A glutamate, long and negatively charged, stands among small glycine and alanine neighbours on a helix of the DUF448 domain-containing protein from Actinomycetota. This protein, possibly represented here by a single domain, was the target for a nanobody. All structures, and all gains and losses described below, were computational estimates and not measurements.

Target sequence: MTPLRTCVVCRASKPSGELVRVGYDAGRSWYLGTGNGRGAWWCQTGECRRDVPTGRLVRALRRPISLADGEAIASLLQGEQLDSSGVVRD

Starting nanobody: QVQLVESGGGLVQAGGSLTLSCVASGRTSGIYRMGWFRQAPGKEREFVAAIWVYSGIKNYADSVKGRFTISRDDAKNTVYLQMNSLKPEETAVYYCAASDFWRTFRSVEEYDYWGQGTQVTVSS

Predicted starting complex, target first:
Amino acid sequence: MTPLRTCVVCRASKPSGELVRVGYDAGRSWYLGTGNGRGAWWCQTGECRRDVPTGRLVRALRRPISLADGEAIASLLQGEQLDSSGVVRD
Amino acid sequence: QVQLVESGGGLVQAGGSLTLSCVASGRTSGIYRMGWFRQAPGKEREFVAAIWVYSGIKNYADSVKGRFTISRDDAKNTVYLQMNSLKPEETAVYYCAASDFWRTFRSVEEYDYWGQGTQVTVSS
Repeated sequence: MTPLRTCVVCRASKPSGELVRVGYDAGRSWYLGTGNGRGAWWCQTGECRRDVPTGRLVRALRRPISLADGEAIASLLQGEQLDSSGVVRD
Repeated sequence: QVQLVESGGGLVQAGGSLTLSCVASGRTSGIYRMGWFRQAPGKEREFVAAIWVYSGIKNYADSVKGRFTISRDDAKNTVYLQMNSLKPEETAVYYCAASDFWRTFRSVEEYDYWGQGTQVTVSS
């Protein structure tokens, strides 16, 4: 059985395969996909990937979320890759 | 609300360079993203470049990567677009845009505030 996860934007509860996960790790910074620790989830399709609700992310990830963090997460949700300095790769 | 004023447009020969500036004024504390779009005669307004205010993350349209550079001066609420190796097909009105939403940056509808535009003409 695929575990249910809640979209941080619309609050719908869905099988994890219908969502996209964002995680954080000291070596990788913010990333999309599977990984260790807490993640936050968005609906895979539709408008939800256009929003980064920082208050809900603080609760979901159990960590402070700066404005720069929110921007990095927004960039990832667009499918853009970040280098170690936080700049979108060419 | 927020007012955007572009400057730096003009006539330049192909292969030349030009720097555009956009000064934001008004209630700018809620602005998360600023960018540049352009519109050639008879065409739709298209994305050129954007910069996120707090992280400094930059993004470019594929057609301008390596030739254009976006940057921002936080103290002046000013965004710059350095355009190098300009091509005649880049003749257009260039618009500065800004958003107070934490959303994606490539679509016109993702931007709430717009400048009046500055003409860039690249002659062959």

Residues were numbered sequentially along each chain, not by an antibody scheme. A script chose the replacements, always in the nanobody, and each mutant was built from and compared with the running best. Initially this was the starting design, which could not be placed on the target with confidence.

The first mutant, with glycine in place of Trp52 in CDR2 and threonine in place of Ser99 in CDR3, was a poorer predicted binder. It removed a large aromatic side chain and added a methyl group, but neither design had a reliable binding mode, so contacts could not explain the difference.

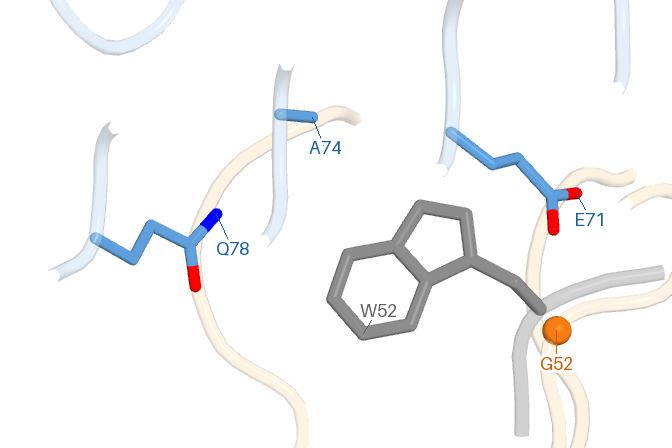
Glycine in place of Trp52 near target Glu71, Ala74 and Gln78, with the old side chain gray, the new one orange and target residues blue in all close-ups. Each close-up shows one of several predicted models, with close polar atoms joined by dashes; the description keeps to bonds found in a majority of the models.

Glycine in place of Ser55 in CDR2, with serine in place of Thr104 in CDR3, underperformed in silico. Both replacements trimmed small polar side chains, and the position of the nanobody remained uncertain.

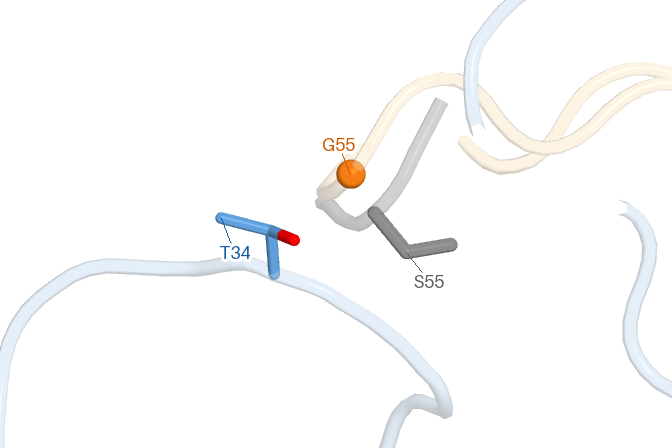
Glycine in place of Ser55 near target Thr34, with the old binder laid onto the new pose.

With aspartate in place of Asn59 in CDR2 and glutamine in place of Trp102 in CDR3, computed binding went down. The mutant gained a negative charge and lost an indole ring, but offered no dependable interface against which to judge either change.

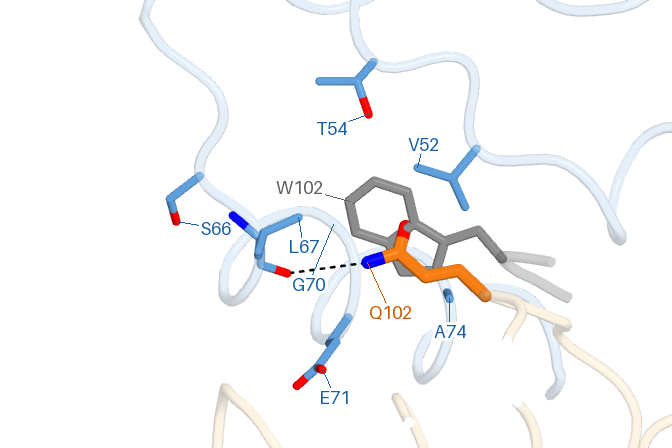
Glutamine in place of Trp102, with target residues including Val52, Gly70, Glu71 and Ala74.

Lysine in place of Trp52 and tryptophan in place of Ser55 were together expected to reduce affinity. Adding a positive charge to CDR2 and moving its indole along the loop left the binding mode unresolved.

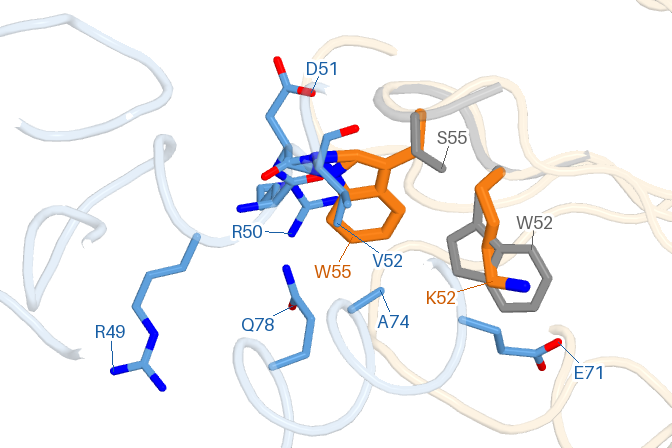
Lysine in place of Trp52 and tryptophan in place of Ser55, with target residues including Arg50, Glu71 and Gln78 and the old binder laid onto the new pose.

Aspartate in place of Asn59, now with threonine in place of Trp102, gave a poorer predicted binder. As with glutamine at 102, there were no trustworthy contacts to interpret, and the starting design remained the running best.

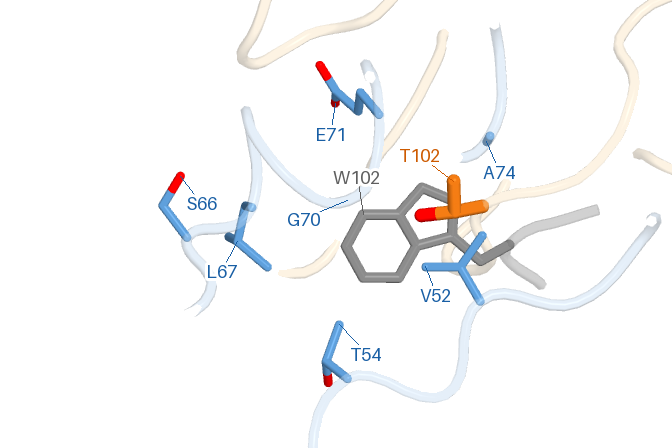
Threonine in place of Trp102, with target residues including Val52, Gly70, Glu71 and Ala74.

A mutant with phenylalanine in place of Trp52 and histidine in place of Tyr54, both in CDR2, outperformed the starting design in silico. A defined interface now appeared. Phe52 lay against target Glu71, while His54 rested on target Leu67, Ala68 and Glu71 and formed a hydrogen bond to that glutamate involving backbone. The smaller rings may have let the loop settle against the helix, although their contributions were not separated. This mutant became the running best.

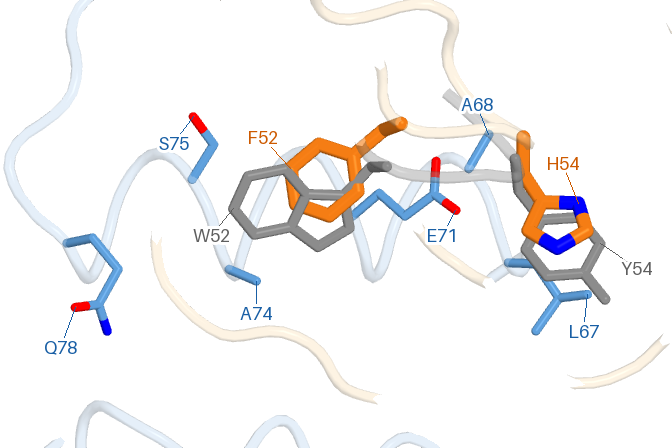
Phenylalanine in place of Trp52 and histidine in place of Tyr54, with target residues including Leu67, Ala68 and Glu71.

Computed binding went down sharply with glycine in place of Phe52 and tyrosine in place of His54. The contacts around target Glu71 gave way to an uncertain placement. Glycine offered no side chain to cover the glutamate, and position 54 had reverted to its larger starting residue; either could have been responsible.

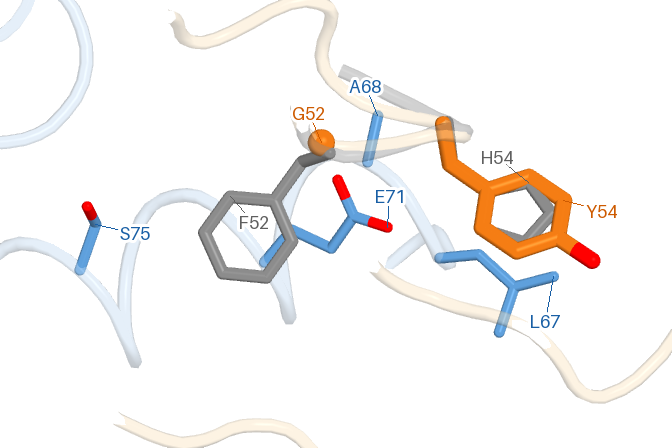
Glycine in place of Phe52 and tyrosine in place of His54, with target Leu67, Ala68, Glu71 and Ser75.

Leucine in place of Phe52, combined with isoleucine in place of Thr104, was expected to reduce affinity greatly. Phe52 had touched target Glu71 and Thr104 target Gln78, whereas the mutant could not be reliably positioned. Leucine preserved hydrophobicity but not the flat ring, and isoleucine removed a hydroxyl from beside a polar target residue.

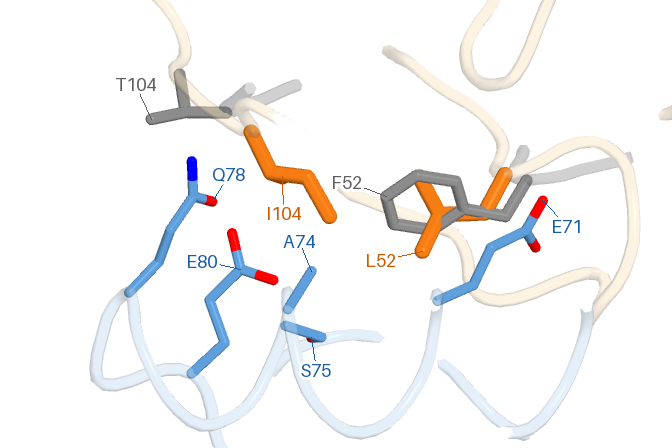
Leucine in place of Phe52 and isoleucine in place of Thr104, with target residues including Glu71 and Gln78.

In CDR3, phenylalanine in place of Arg103 and arginine in place of Phe105 produced a better predicted binder. Arg103 had pressed against target Arg50, bringing two positive charges together. Phe103 removed that pairing and spread across target Arg49, Arg50, Asp51, Val52, Ala74, Leu77 and Gln78. Phe105 had leaned on the acidic target residue Glu80, whereas Arg105 lay along target Gln78 and made hydrogen bonds with it, including to its backbone. The exchange plausibly put both the ring and the charge in more suitable surroundings, and both were carried forward.

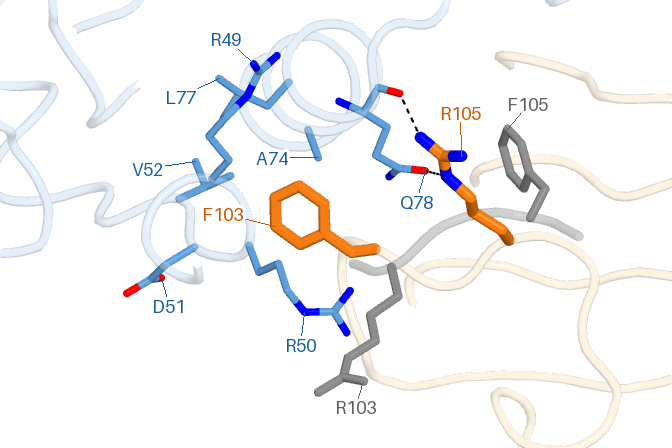
Phenylalanine in place of Arg103 and arginine in place of Phe105, with target residues including Arg50, Val52, Leu77 and Gln78.

The mutant carrying leucine in place of Phe52 and tyrosine in place of Phe101 in CDR3 underperformed by a wide margin in silico. No credible binding mode survived. Phe101 had only grazed target Arg50, so suspicion fell more on the loss of Phe52 from target Glu71, particularly as leucine had now fared badly with two different partners.

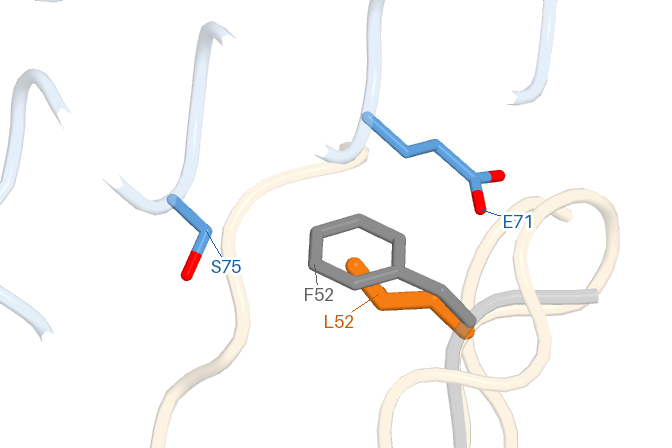
Leucine in place of Phe52, with target Glu71 and Ser75.

Histidine in place of both Phe52 and Ile57 in CDR2 made a much poorer predicted binder. Ile57 had nestled against target Ala72 and Leu82, a nonpolar patch probably less suited to an imidazole. Position 52 kept a ring, though a smaller and more polar one, and the complex again became ill defined.

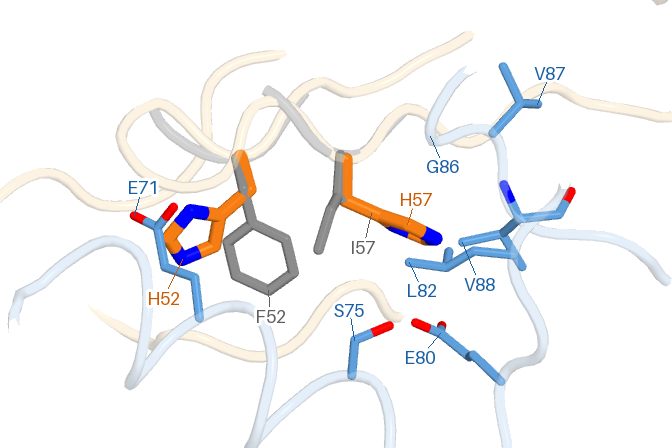
Histidine in place of Phe52 and Ile57, with target residues including Glu71 and Leu82 and the mutant laid onto the earlier pose.

With isoleucine in place of Phe52 and lysine in place of Asn59, computed binding went down steeply. Asn59 had rested on target Val88 and Phe52 on target Glu71, but neither new residue could be assigned partners. A branched side chain may have been a poor substitute for the ring, although the long, charged lysine could also have interfered.

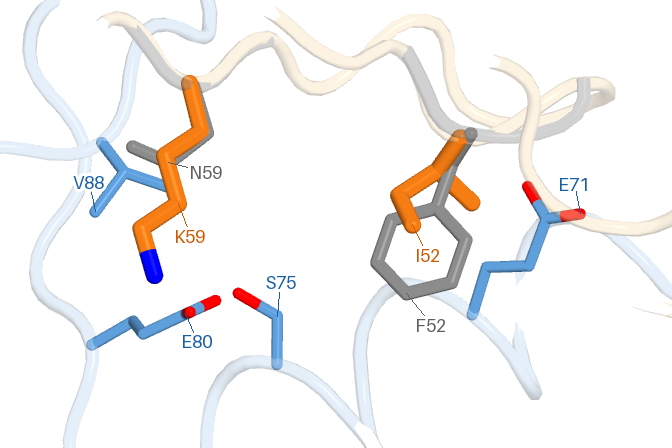
Isoleucine in place of Phe52 and lysine in place of Asn59, with target residues including Glu71 and Val88 and the mutant laid onto the earlier pose.

Asparagine in place of Phe52 and valine in place of Lys58 in CDR2 were expected to reduce affinity markedly. The nanobody no longer had a clear position. Lys58 had formed backbone-to-backbone hydrogen bonds with target Gly86 and Val88, which valine could in principle also make, so losing the ring over target Glu71 seemed the likelier cause.

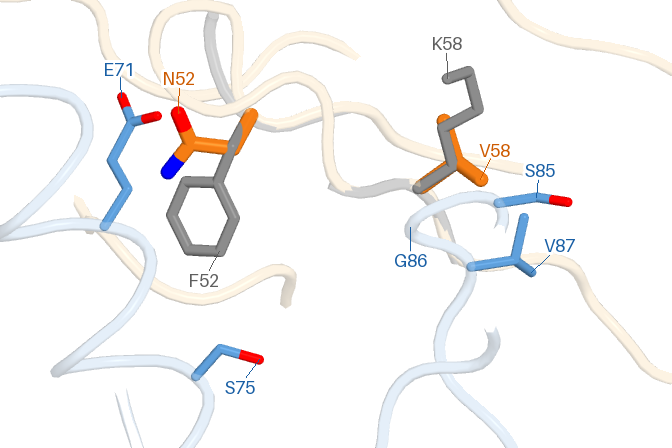
Asparagine in place of Phe52 and valine in place of Lys58, with target residues including Glu71 and Gly86 and the mutant laid onto the earlier pose.

A mutant with phenylalanine in place of Tyr32 in CDR1 and glutamine in place of Trp102 strongly underperformed in silico. It adopted a different pose, in which Phe32 merely brushed target Glu71, where Tyr32 had been in firm contact. Trp102 had covered target Val52, Gly70, Glu71 and Ala74, while Gln102 found no stable partner. The broad indole probably suited this surface of mostly small, nonpolar residues, although loss of the tyrosine hydroxyl may also have mattered.

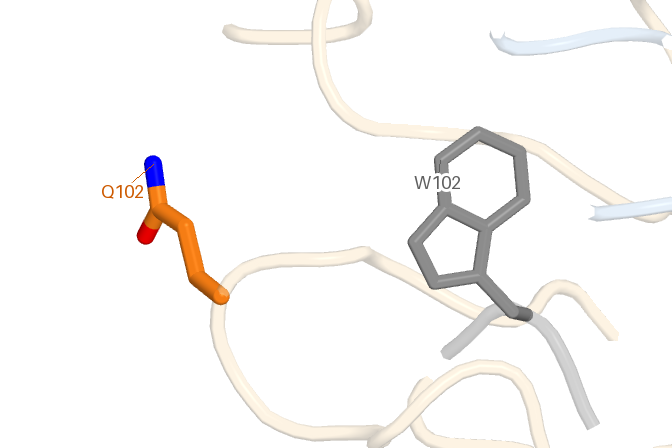
Glutamine in place of Trp102, with the old binder laid onto the new pose and no target residue near enough to draw.

Leucine in place of Val53 in CDR2, together with serine in place of Phe101, was expected to enhance affinity. The contacts did not explain why. Leu53, like the valine, only skimmed target Glu71, and Ser101 gave up the faint contact with target Arg50. Elsewhere in the nanobody, Ser55 stopped packing against target Glu71, and Phe103 drew away from target Arg49 and Leu77. Both replacements entered the running best.

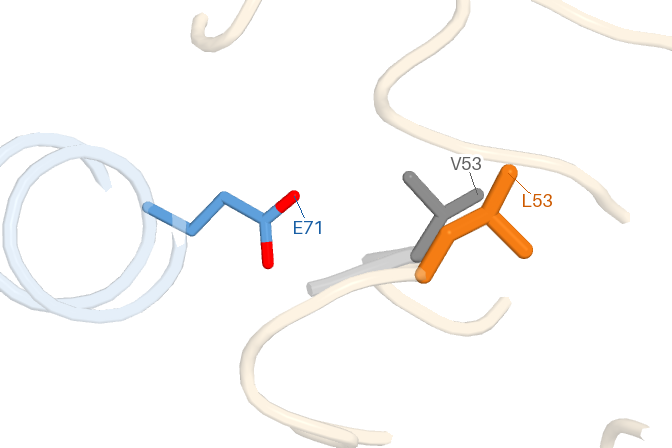
Leucine in place of Val53, with target Glu71.

Computed binding went up with histidine in place of Gly56 in CDR2 and tryptophan in place of Phe103. His56, like the glycine, had only marginal contact with target Glu71 and Gly86. Trp103 lay against target Arg49, Arg50 and Gln78, giving up target Asp51, Val52 and Ala74, while the neighbouring Trp102 gained contact with Asp51. An indole can interact favorably with arginine side chains, which may have helped. Charges also shifted: nanobody Arg105 lost the packing and salt bridge it had by then with target Glu80, nanobody Arg33 formed a salt bridge there instead, and framework Asp62 came near the like-charged target Asp90. Both replacements were kept.

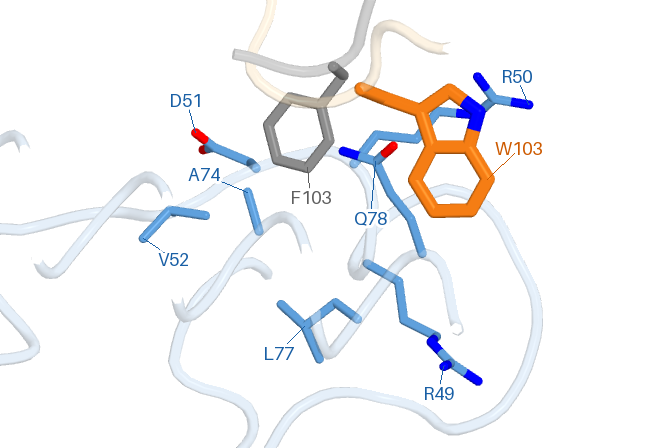
Tryptophan in place of Phe103, with target residues including Arg49, Arg50 and Gln78.

Glycine in place of Phe52 with arginine in place of Ser55 yielded a far poorer predicted binder. Ser55 had sat against target Ala68 and hydrogen-bonded to target Glu71, but the mutant could not be confidently placed. Any attraction between arginine and the glutamate apparently did not make up for the missing ring, the lost serine or both.

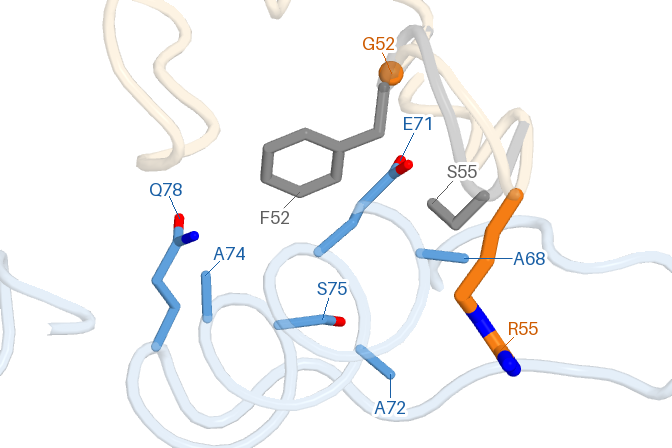
Glycine in place of Phe52 and arginine in place of Ser55, with target residues including Ala68 and Glu71.

The overall best was the mutant that introduced His56 and Trp103, and it also retained Phe52, Leu53, His54, Ser101 and Arg105. It was a far better predicted binder than the starting design and had a confidently modelled interface.

Final nanobody: QVQLVESGGGLVQAGGSLTLSCVASGRTSGIYRMGWFRQAPGKEREFVAAIFLHSHIKNYADSVKGRFTISRDDAKNTVYLQMNSLKPEETAVYYCAASDSWWTRRSVEEYDYWGQGTQVTVSS

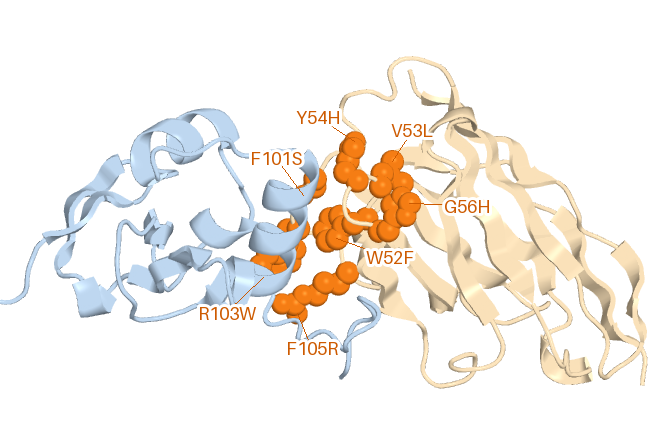
The whole final complex, with the target pale blue, the nanobody pale orange and side chains differing from the start shown as orange spheres.

The predictions favored a binder that surrounded target Glu71 with compact rings and hydrogen-bonding groups, supplied here by Phe52, His54 and Ser55. On the adjoining surface they favored large aromatics: Trp102 across target Val52, Gly70 and Ala74, and phenylalanine or tryptophan at 103 against target Arg50. Positive residues found partners elsewhere, with Arg105 at target Gln78, Arg33 at target Glu80 and Arg106 at target Asp90. Nonpolar Ile57 met target Ala72 and Leu82, while the backbone of Lys58, together with Asn59 and framework Tyr60 and Lys65, held the target loop from Gly86 to Val88. Positions 53, 56 and 101 made little direct contact.

The predictions argued against arginine at 103, facing target Arg50, against small or polar substitutes for Trp102, and above all against replacing Phe52, since every mutant that did so lost its defined binding mode. Because each replacement came with a second one, these preferences remained inferences about computed binding.